The target is Immunity protein 30 domain-containing protein.

Target sequence: MITFRKLIGDINKNQESDQQSPLEVWFESVLDVPIDSLAVEDLCRAIRQKVCIEQLMPRVLAVLTEDPLAGEYYDGELIASLSTLGNGDLKNSKDVFFEIKKIINKIDTSDLDSELKSDVLKISK

Starting nanobody, numbered sequentially along its chain: QLQLVESGGGLVQAGGSMRLSCAASRNIRRRLVGWHRQAPGKQRELVAKIKRRKIFYADSVKGRFTISRDNTKNTVYLQMNSLKVEDTAVYYCAAPQSKSALYYWGQGTQVTVSS

Folding the sequences together gives this model.
């Protein structure tokens, strides 16, 4: 099972546990979760933090295949997270991201709020 | 921006019922909406939340409170039954902002439960 711990290893042996930020506490909580089993909330956060993007993309594809508007807090949250990625973030994910784009391109945007429409269009051609 | 306006608060006797409304300035049918409350001197706490058909209640209100949504009116309701003095608080409606840990908050509505 692929996990963040296996991909990154021991990130920090700074013994100052009382100095952990909320982001560091969150990351510790998902270090040993199999990436292919990440909950949508954690997947969205990992993408926004740009952690292990290449390894996240198959999980993104699986989630979007079941629900193109997947999100914990709002419909389209996963798409919104993807829209924050830049040109270099996806270099090693071309084939998987092509499949992701196919799903997103089929979404009927006529009933989406303007912010989600913008995110969909940013990812689409 | 999304604006949220709470209404329906007031004074009620213990054991009574009250319904709060949260009117949104834009379509919220695809967005999580939560009711939170803050009693004097206490931290704000989540009471209930709804996203589509998924609903969560805090243990302190389970079985007494019901959250619901009317998408034609862009309004989320909190039906509060069997009210207790400890339910006295300012009740806030909240919805998450996109791509952010921040929330849009309403101004709040006071609920006072007298014995």
């Amino acid at each position: 099972m692929i996990t963040f711990r296996k991909l990154i290893g021991d990130i920090n042996k700074n013994q100052e546990s009382d100095q952990q930020s909320p982001l560091e506490v969150w990351f510790e909580s998902v270090l040993d979760v199999p990436i292919d089993s990440l909950a949508v909330e954690d997947l969205c956060r990992a993408i926004r933090q740009k952690v292990c993007i290449e390894q996240l993309m198959p999980r993104v594809l699986a989630v979007l295949t079941e629900d193109p508007l997947a999100g914990e807090y709002y419909d389209g949250e996963l798409i919104a997270s993807l829209s924050t990625l830049g040109n270099g973030d996806l270099k090693n994910s071309k084939d998987v991201f092509f499949e992701i784009k196919k799903i997103i391109n089929k979404i009927d945007t006529s009933d989406l709020d303007s912010e989600l429409k913008s995110d969909v269009l940013k990812i689409s051609k | 921006q999304l604006q949220l306006v709470e209404s329906g608060g007031g004074l009620v006797q213990a054991g009574g019922s009250m319904r709060l409304s949260c009117a949104a300035s834009r379509n919220i049918r695809r967005r999580l909406v939560g009711w939170h409350r803050q009693a004097p001197g206490k931290q704000r706490e989540l009471v209930a939340k709804i996203k589509r058909r998924k609903i969560f209640y805090a243990d302190s209100v389970k079985g007494r409170f019901t959250i619901s949504r009317d998408n034609t009116k862009n309004t989320v309701y909190l039906q509060m039954n069997s009210l207790k003095v400890e339910d006295t608080a300012v009740y806030y409606c909240a919805a998450p902002q996109s791509k952010s840990a921040l929330y849009y908050w309403g101004q709040g509505t006071q609920v006072t439960v007298s014995s």

All structures and binding effects described here are computed rather than measured.

Is binding to the target preserved in the L32I variant of the starting nanobody?

Prediction: No, it is reduced. Neither leucine nor isoleucine at this CDR1 position gives a reliably placed binder, so there are no contacts to explain the difference. The starting design stays.

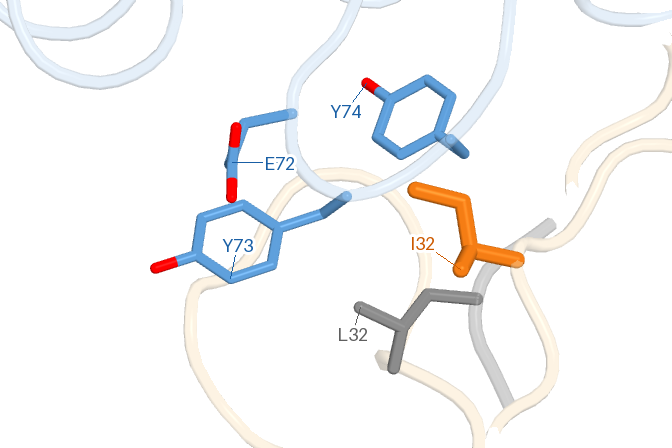
L32I near target Glu72, Tyr73 and Tyr74, with the old side chain in gray, the new one in orange and target residues in blue. Throughout, dashed lines are the polar contacts of just the one model drawn; only those that persist from model to model count as bonds in the text.

Does R30H/L32G/A101L make the starting design a weaker binder?

Prediction: Not weaker; stronger, in fact, and this becomes the best design so far. The binder now settles into a defined pose. In CDR1, its His30 and Gly32 form backbone-to-backbone hydrogen bonds with target Asp75 and Tyr73, respectively. His30 also makes another hydrogen bond to target Asp75 and rests against it and Leu112, while binder Leu101 in CDR3 has no lasting contact. Glycine may let the backbones approach, but no single replacement can be credited.

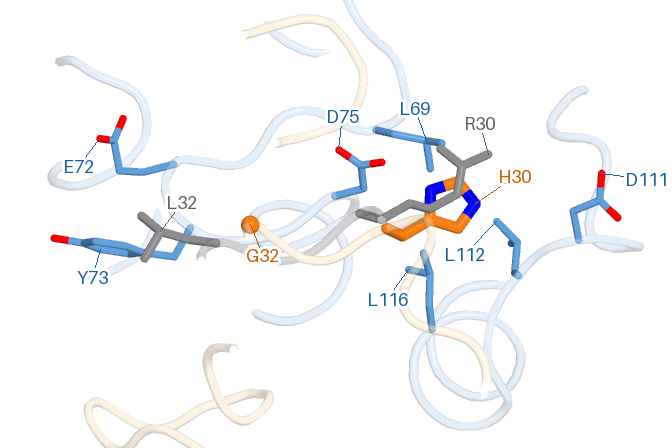
R30H and L32G beside target Tyr73, Asp75 and Leu112.

How does H30D/G32K/R52G affect the thermodynamic favourability of binding?

Prediction: It falls far below that of the best design so far, and the pose becomes uncertain. Binder Arg52 in CDR2 gives up its salt bridges to target Asp67 and Asp75, position 30 brings a negative charge toward that acidic patch, and position 32 gains bulk. Any of these could contribute.

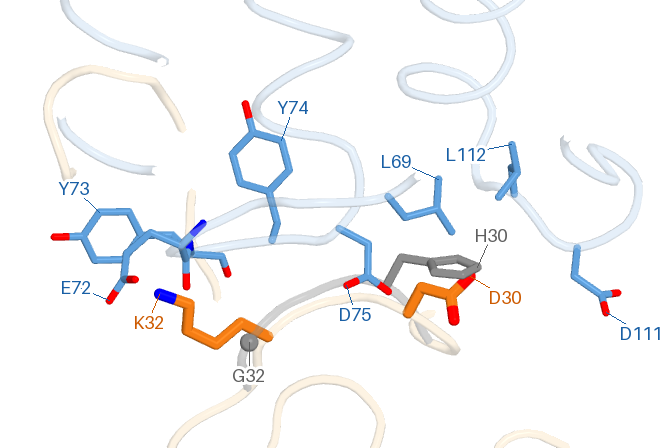
H30D and G32K, overlaid on the earlier design's pose, near target Tyr73, Asp75 and Asp111.

If R26L/R52L/Y103H were made, would binding suffer?

Prediction: Yes, severely, and no dependable pose remains. In the best design so far, binder Arg26 and Tyr103 only graze target Ser114 and Tyr73, respectively. Losing the salt bridges of binder Arg52 is therefore the likeliest cause, though the trial does not isolate it.

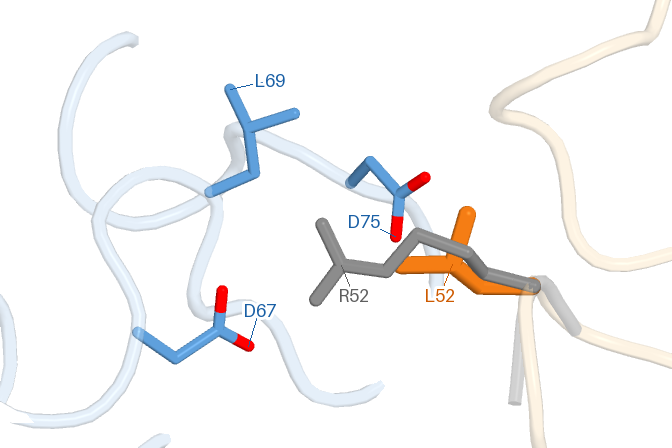
R52L, overlaid on the earlier design's pose, near target Asp67, Leu69 and Asp75.

Imagine a binder that differs from the best design so far only by H30K. How would its affinity compare?

Prediction: Much lower, with no clear placement on the target. Lysine might seem a natural partner for target Asp75, but positive charge is evidently not enough. Its flexible chain may fail to reproduce the way histidine's flat ring combines hydrogen bonding with packing against target Asp75 and Leu112.

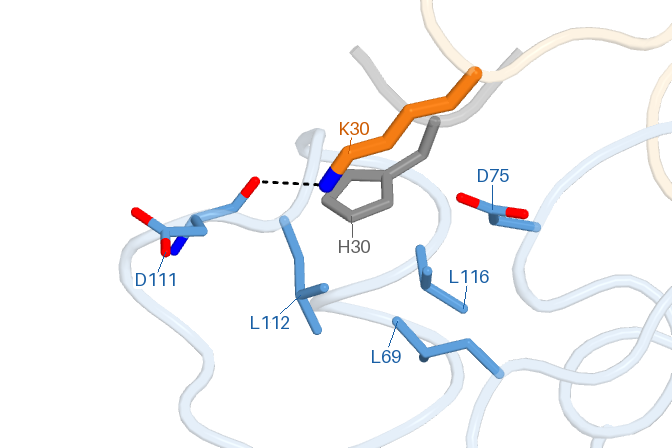
H30K beside target Asp75, Asp111 and Leu112.

Is N27Y/R29N/H30K better, worse or the same for binding, compared with the best design so far?

Prediction: Far worse, again without a settled pose. The replacements alter binder Asn27, which hydrogen-bonds to the backbone of target Asp111, and binder Arg29, which leans on that residue. Since H30K alone is so damaging, we learn only that the other two do not rescue it.

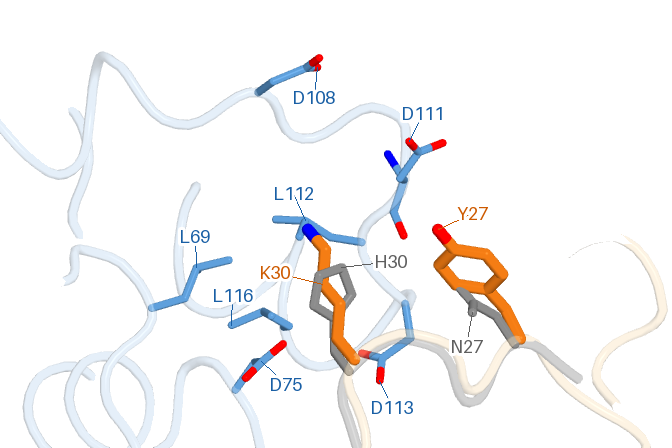
H30K and N27Y, overlaid on the earlier design's pose, near target Asp75, Asp108 and Asp111.

Is binding preserved in the H30Y variant?

Prediction: No, it is greatly reduced, and the binder cannot be placed reliably. A ring alone does not substitute for binder His30. Tyrosine may be too bulky, or hold its polar group in an unsuitable place, for the site by target Asp75 and Leu112.

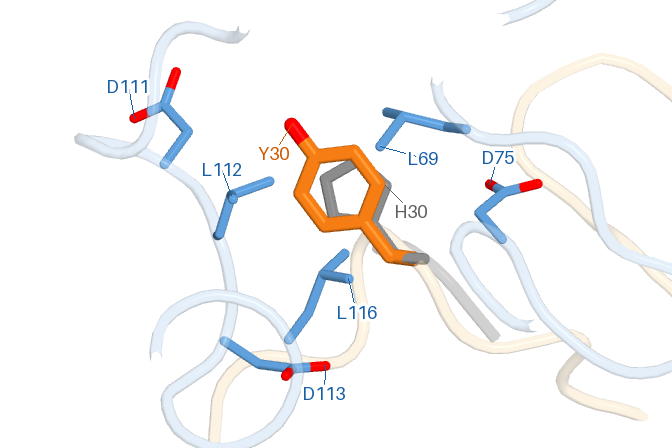
H30Y beside target Asp75, Leu112 and Leu116.

Does K51Y make this nanobody a weaker binder?

Prediction: Not weaker but far stronger, and the replacement is carried forward. In CDR2, binder Lys51 forms a salt bridge with target Asp75, touches Tyr74 and hydrogen-bonds to the Gly71 backbone. Tyrosine instead lies along the target loop from Gly71 to Tyr74, hydrogen-bonding to Asp75 and to the backbone of Tyr74 and Asp75. This broader fit plausibly outweighs the lost charge pair. Binder His30 and Arg52 also gain hydrogen bonds to the target backbone at Asp111 and Leu69, respectively.

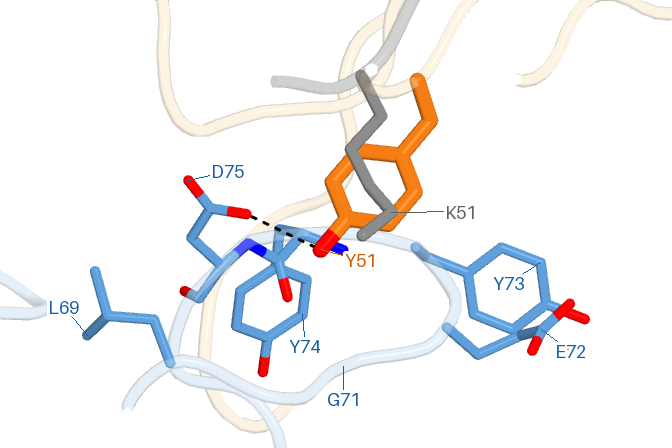
K51Y beside target Leu69 and the loop from Gly71 to Asp75.

How is the thermodynamic favourability of binding affected by Y51Q?

Prediction: It goes down sharply. Glutamine still hydrogen-bonds to target Asp75 and reaches the Gly71 backbone, but its packing shrinks to Tyr74 alone. The pose shifts, and hydrogen bonds from binder His30 to target Asp111 and from binder Tyr104 to target Glu115 disappear. Polar contacts seem unable to stand in for the ring.

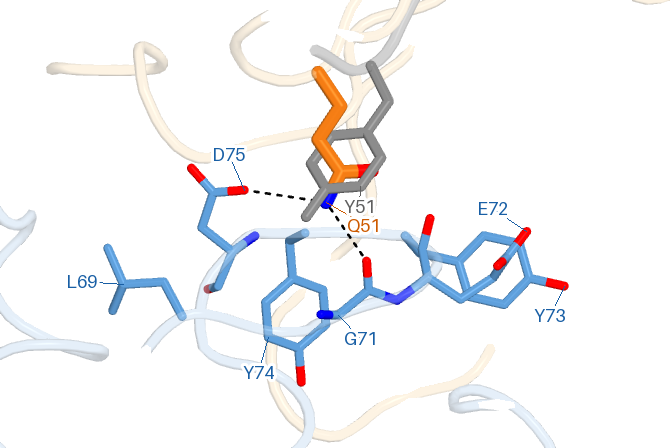
Y51Q beside target Gly71, Tyr74 and Asp75.

If S98Y were made, would binding suffer?

Prediction: No, it would improve, and Tyr98 joins the best design so far. In CDR3, binder Ser98 touches only target Tyr74 and Glu115. Tyrosine keeps these contacts, extends to the target's helical residues Ala80, Leu116 and Asp119, and hydrogen-bonds to Asp119. That reach appears to outweigh losses elsewhere, including a salt bridge from binder Arg31 to target Glu115.

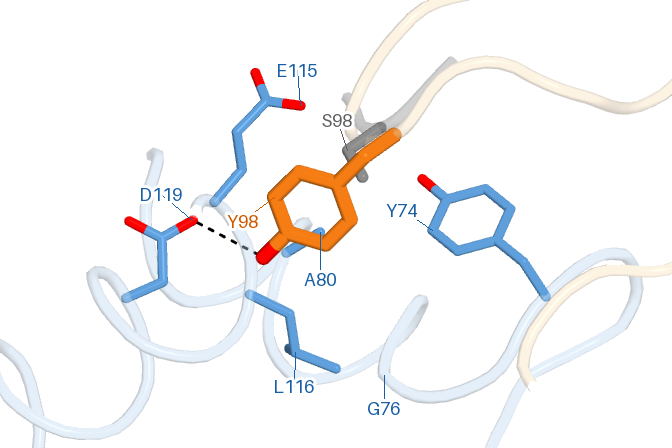
S98Y among target Tyr74, Ala80, Glu115, Leu116 and Asp119.

Imagine changing the best design so far only by Y51F. How would affinity compare?

Prediction: Roughly unchanged, so binder Tyr51 stays. Phenylalanine loses the hydroxyl's hydrogen bonds but still covers the target loop from Glu72 to Asp75. Together with the lysine and glutamine results, this suggests that aromatic packing is what matters most here.

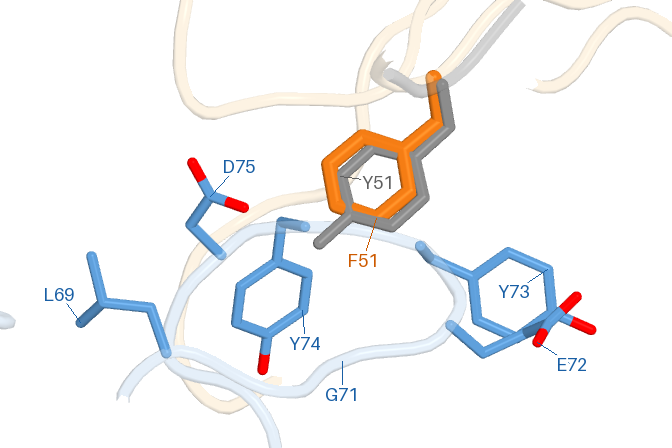
Y51F beside the target loop from Gly71 to Asp75.

Is Y98F better, worse or the same for binding?

Prediction: Far worse. Without the hydroxyl, binder residue 98 loses its hydrogen bond to target Asp119 and its packing against Ala80, Leu116 and Asp119, touching just Tyr74, Asp113 and Glu115. The hydroxyl probably anchors the ring against the helices. The same chemical change can thus be harmless at one position and costly at another.

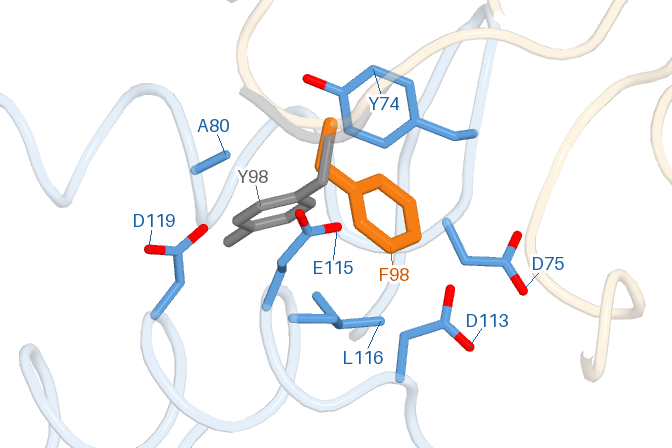
Y98F among target Tyr74, Asp113, Glu115 and Asp119.

Is binding preserved in the H30I/R31Y/Y51W variant?

Prediction: No, it is reduced. Binder Ile30 keeps the backbone pairing with target Asp75 but loses histidine's other hydrogen bonds, to Asp75 and Asp111. Binder Tyr31 trades a salt bridge with target Asp113 for a hydrogen bond and packing. Binder Trp51 still covers the target loop, though without bonding to its backbone. The cost cannot be assigned to one replacement.

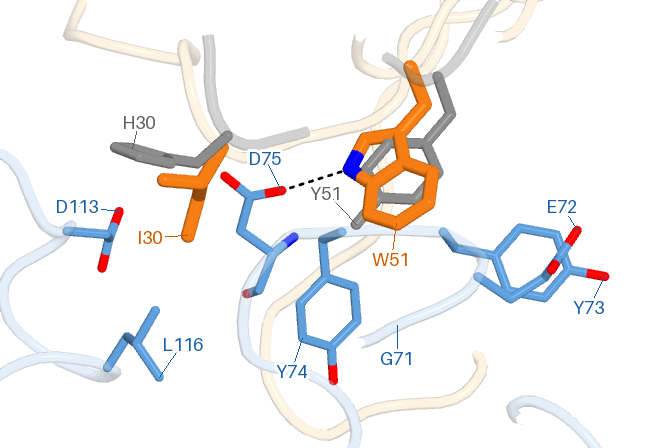
Y51W and H30I near target Tyr73, Tyr74, Asp75 and Asp113.

Does Y98I make the best design so far a weaker binder?

Prediction: Yes, a weaker binder. Isoleucine touches only target Tyr74 and Glu115, as serine does, and cannot hydrogen-bond to Asp119. Hydrophobic bulk alone seems insufficient. Contacts gained by binder Asn27, His30 and Arg31 may explain why the loss is smaller than with phenylalanine.

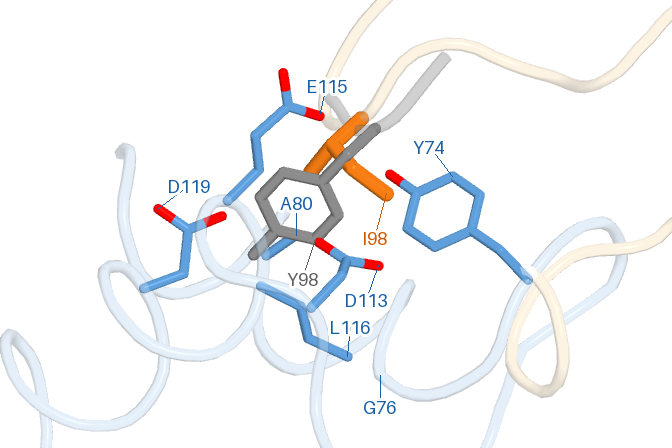
Y98I among target Tyr74, Glu115 and Asp119.

What does G32I/R52I/P96W do to the thermodynamic favourability of binding?

Prediction: It drops steeply, and the binder has no trustworthy pose. The salt bridges from binder Arg52 to target Asp67 and Asp75 are removed. Larger side chains also replace binder Gly32, which pairs with the backbone of target Tyr73, and binder Pro96, which sits against target Tyr73 and Tyr74. Both crowding and lost charge pairing are plausible causes.

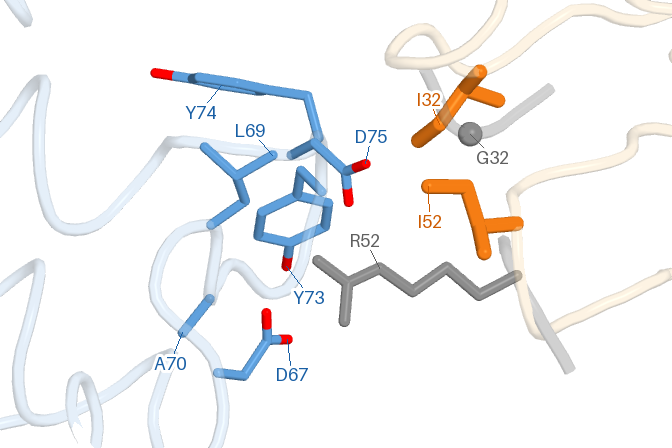
R52I and G32I near target Asp67, Tyr73 and Asp75.

If R31I/Y51R/Y98R were made, would binding suffer?

Prediction: Yes, greatly. Binder Arg51 and Arg98 form salt bridges with target Asp75 and Asp113, respectively, but the first covers less of the target loop and the second misses target Ala80 and Asp119. Binder Ile31 gives up arginine's salt bridge to target Asp113. Taken together, the new charge pairs appear unable to make up for what is lost, even on this acidic surface.

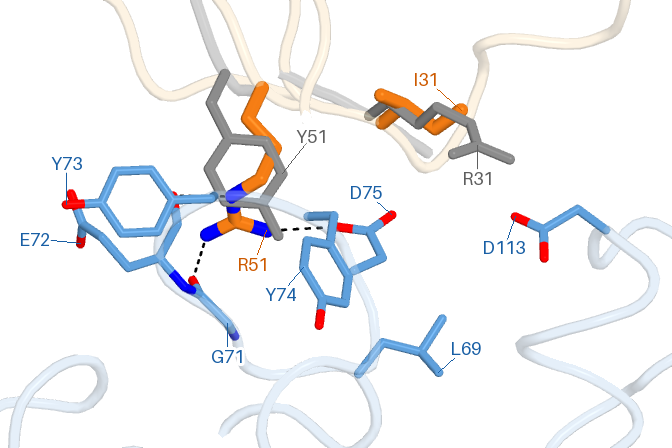
Y51R and R31I near target Gly71, Tyr74, Asp75 and Asp113.

Imagine a version of the best design so far that differs only by H30R. How would its affinity compare?

Prediction: Comparable, so binder His30 stays. Arginine preserves the backbone pairing with target Asp75 and the packing against Asp75 and Leu112, and forms salt bridges with Asp75 and Asp111. Its flat, hydrogen-bonding tip may mimic histidine better than lysine does. However, the lysine trials lack binder Tyr51 and Tyr98, so that comparison is indirect.

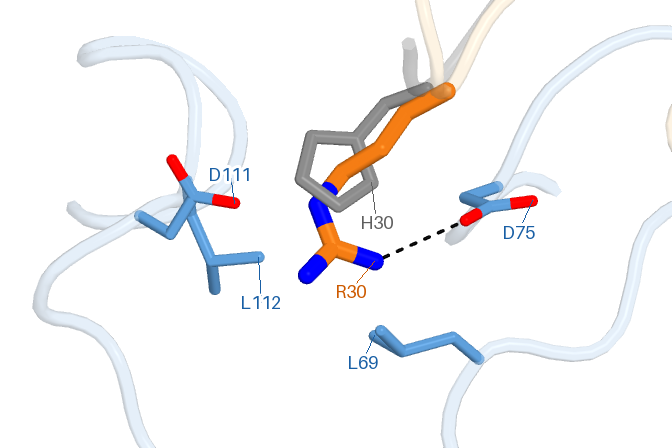
H30R beside target Leu69, Asp75, Asp111 and Leu112.

The best design overall carries R30H/L32G/K51Y/S98Y/A101L and is predicted to bind far better than the start, with a confidently modelled interface.

Final sequence: QLQLVESGGGLVQAGGSMRLSCAASRNIRHRGVGWHRQAPGKQRELVAKIYRRKIFYADSVKGRFTISRDNTKNTVYLQMNSLKVEDTAVYYCAAPQYKSLLYYWGQGTQVTVSS

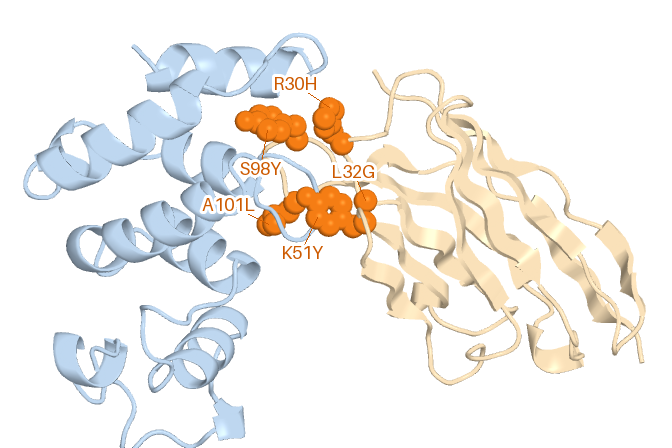
The whole final complex, with the target in pale blue, the binder in pale orange and side chains that differ from the start as orange spheres.

The predictions favour a binder that grips the target loop from Gly71 to Asp75 and reaches the neighbouring helices. The clearest preferences are an aromatic ring at binder position 51, where tyrosine and phenylalanine serve about equally, and tyrosine at 98, whose hydroxyl reaches target Asp119. Binder position 30 favours histidine or arginine, which combine packing with polar contacts around target Asp75 and Asp111.

Binder Gly32 and Pro96 fit closely against the target loop, and binder Arg52 bridges target Asp67 and Asp75, although the evidence for keeping these three comes from combined replacements. Around this core, binder Arg29, Arg31, Lys54 and Lys99 pair with target Asp111, Asp113, Glu72 and Asp119, respectively.

On the binder, the predictions argue against lysine or tyrosine at 30, lysine or glutamine at 51, and phenylalanine or isoleucine at 98, and more tentatively against adding bulk at 32 or 96 or removing Arg52. They favour positive charge that meets this target's acidic residues while leaving the fitted rings at 51 and 98 in place.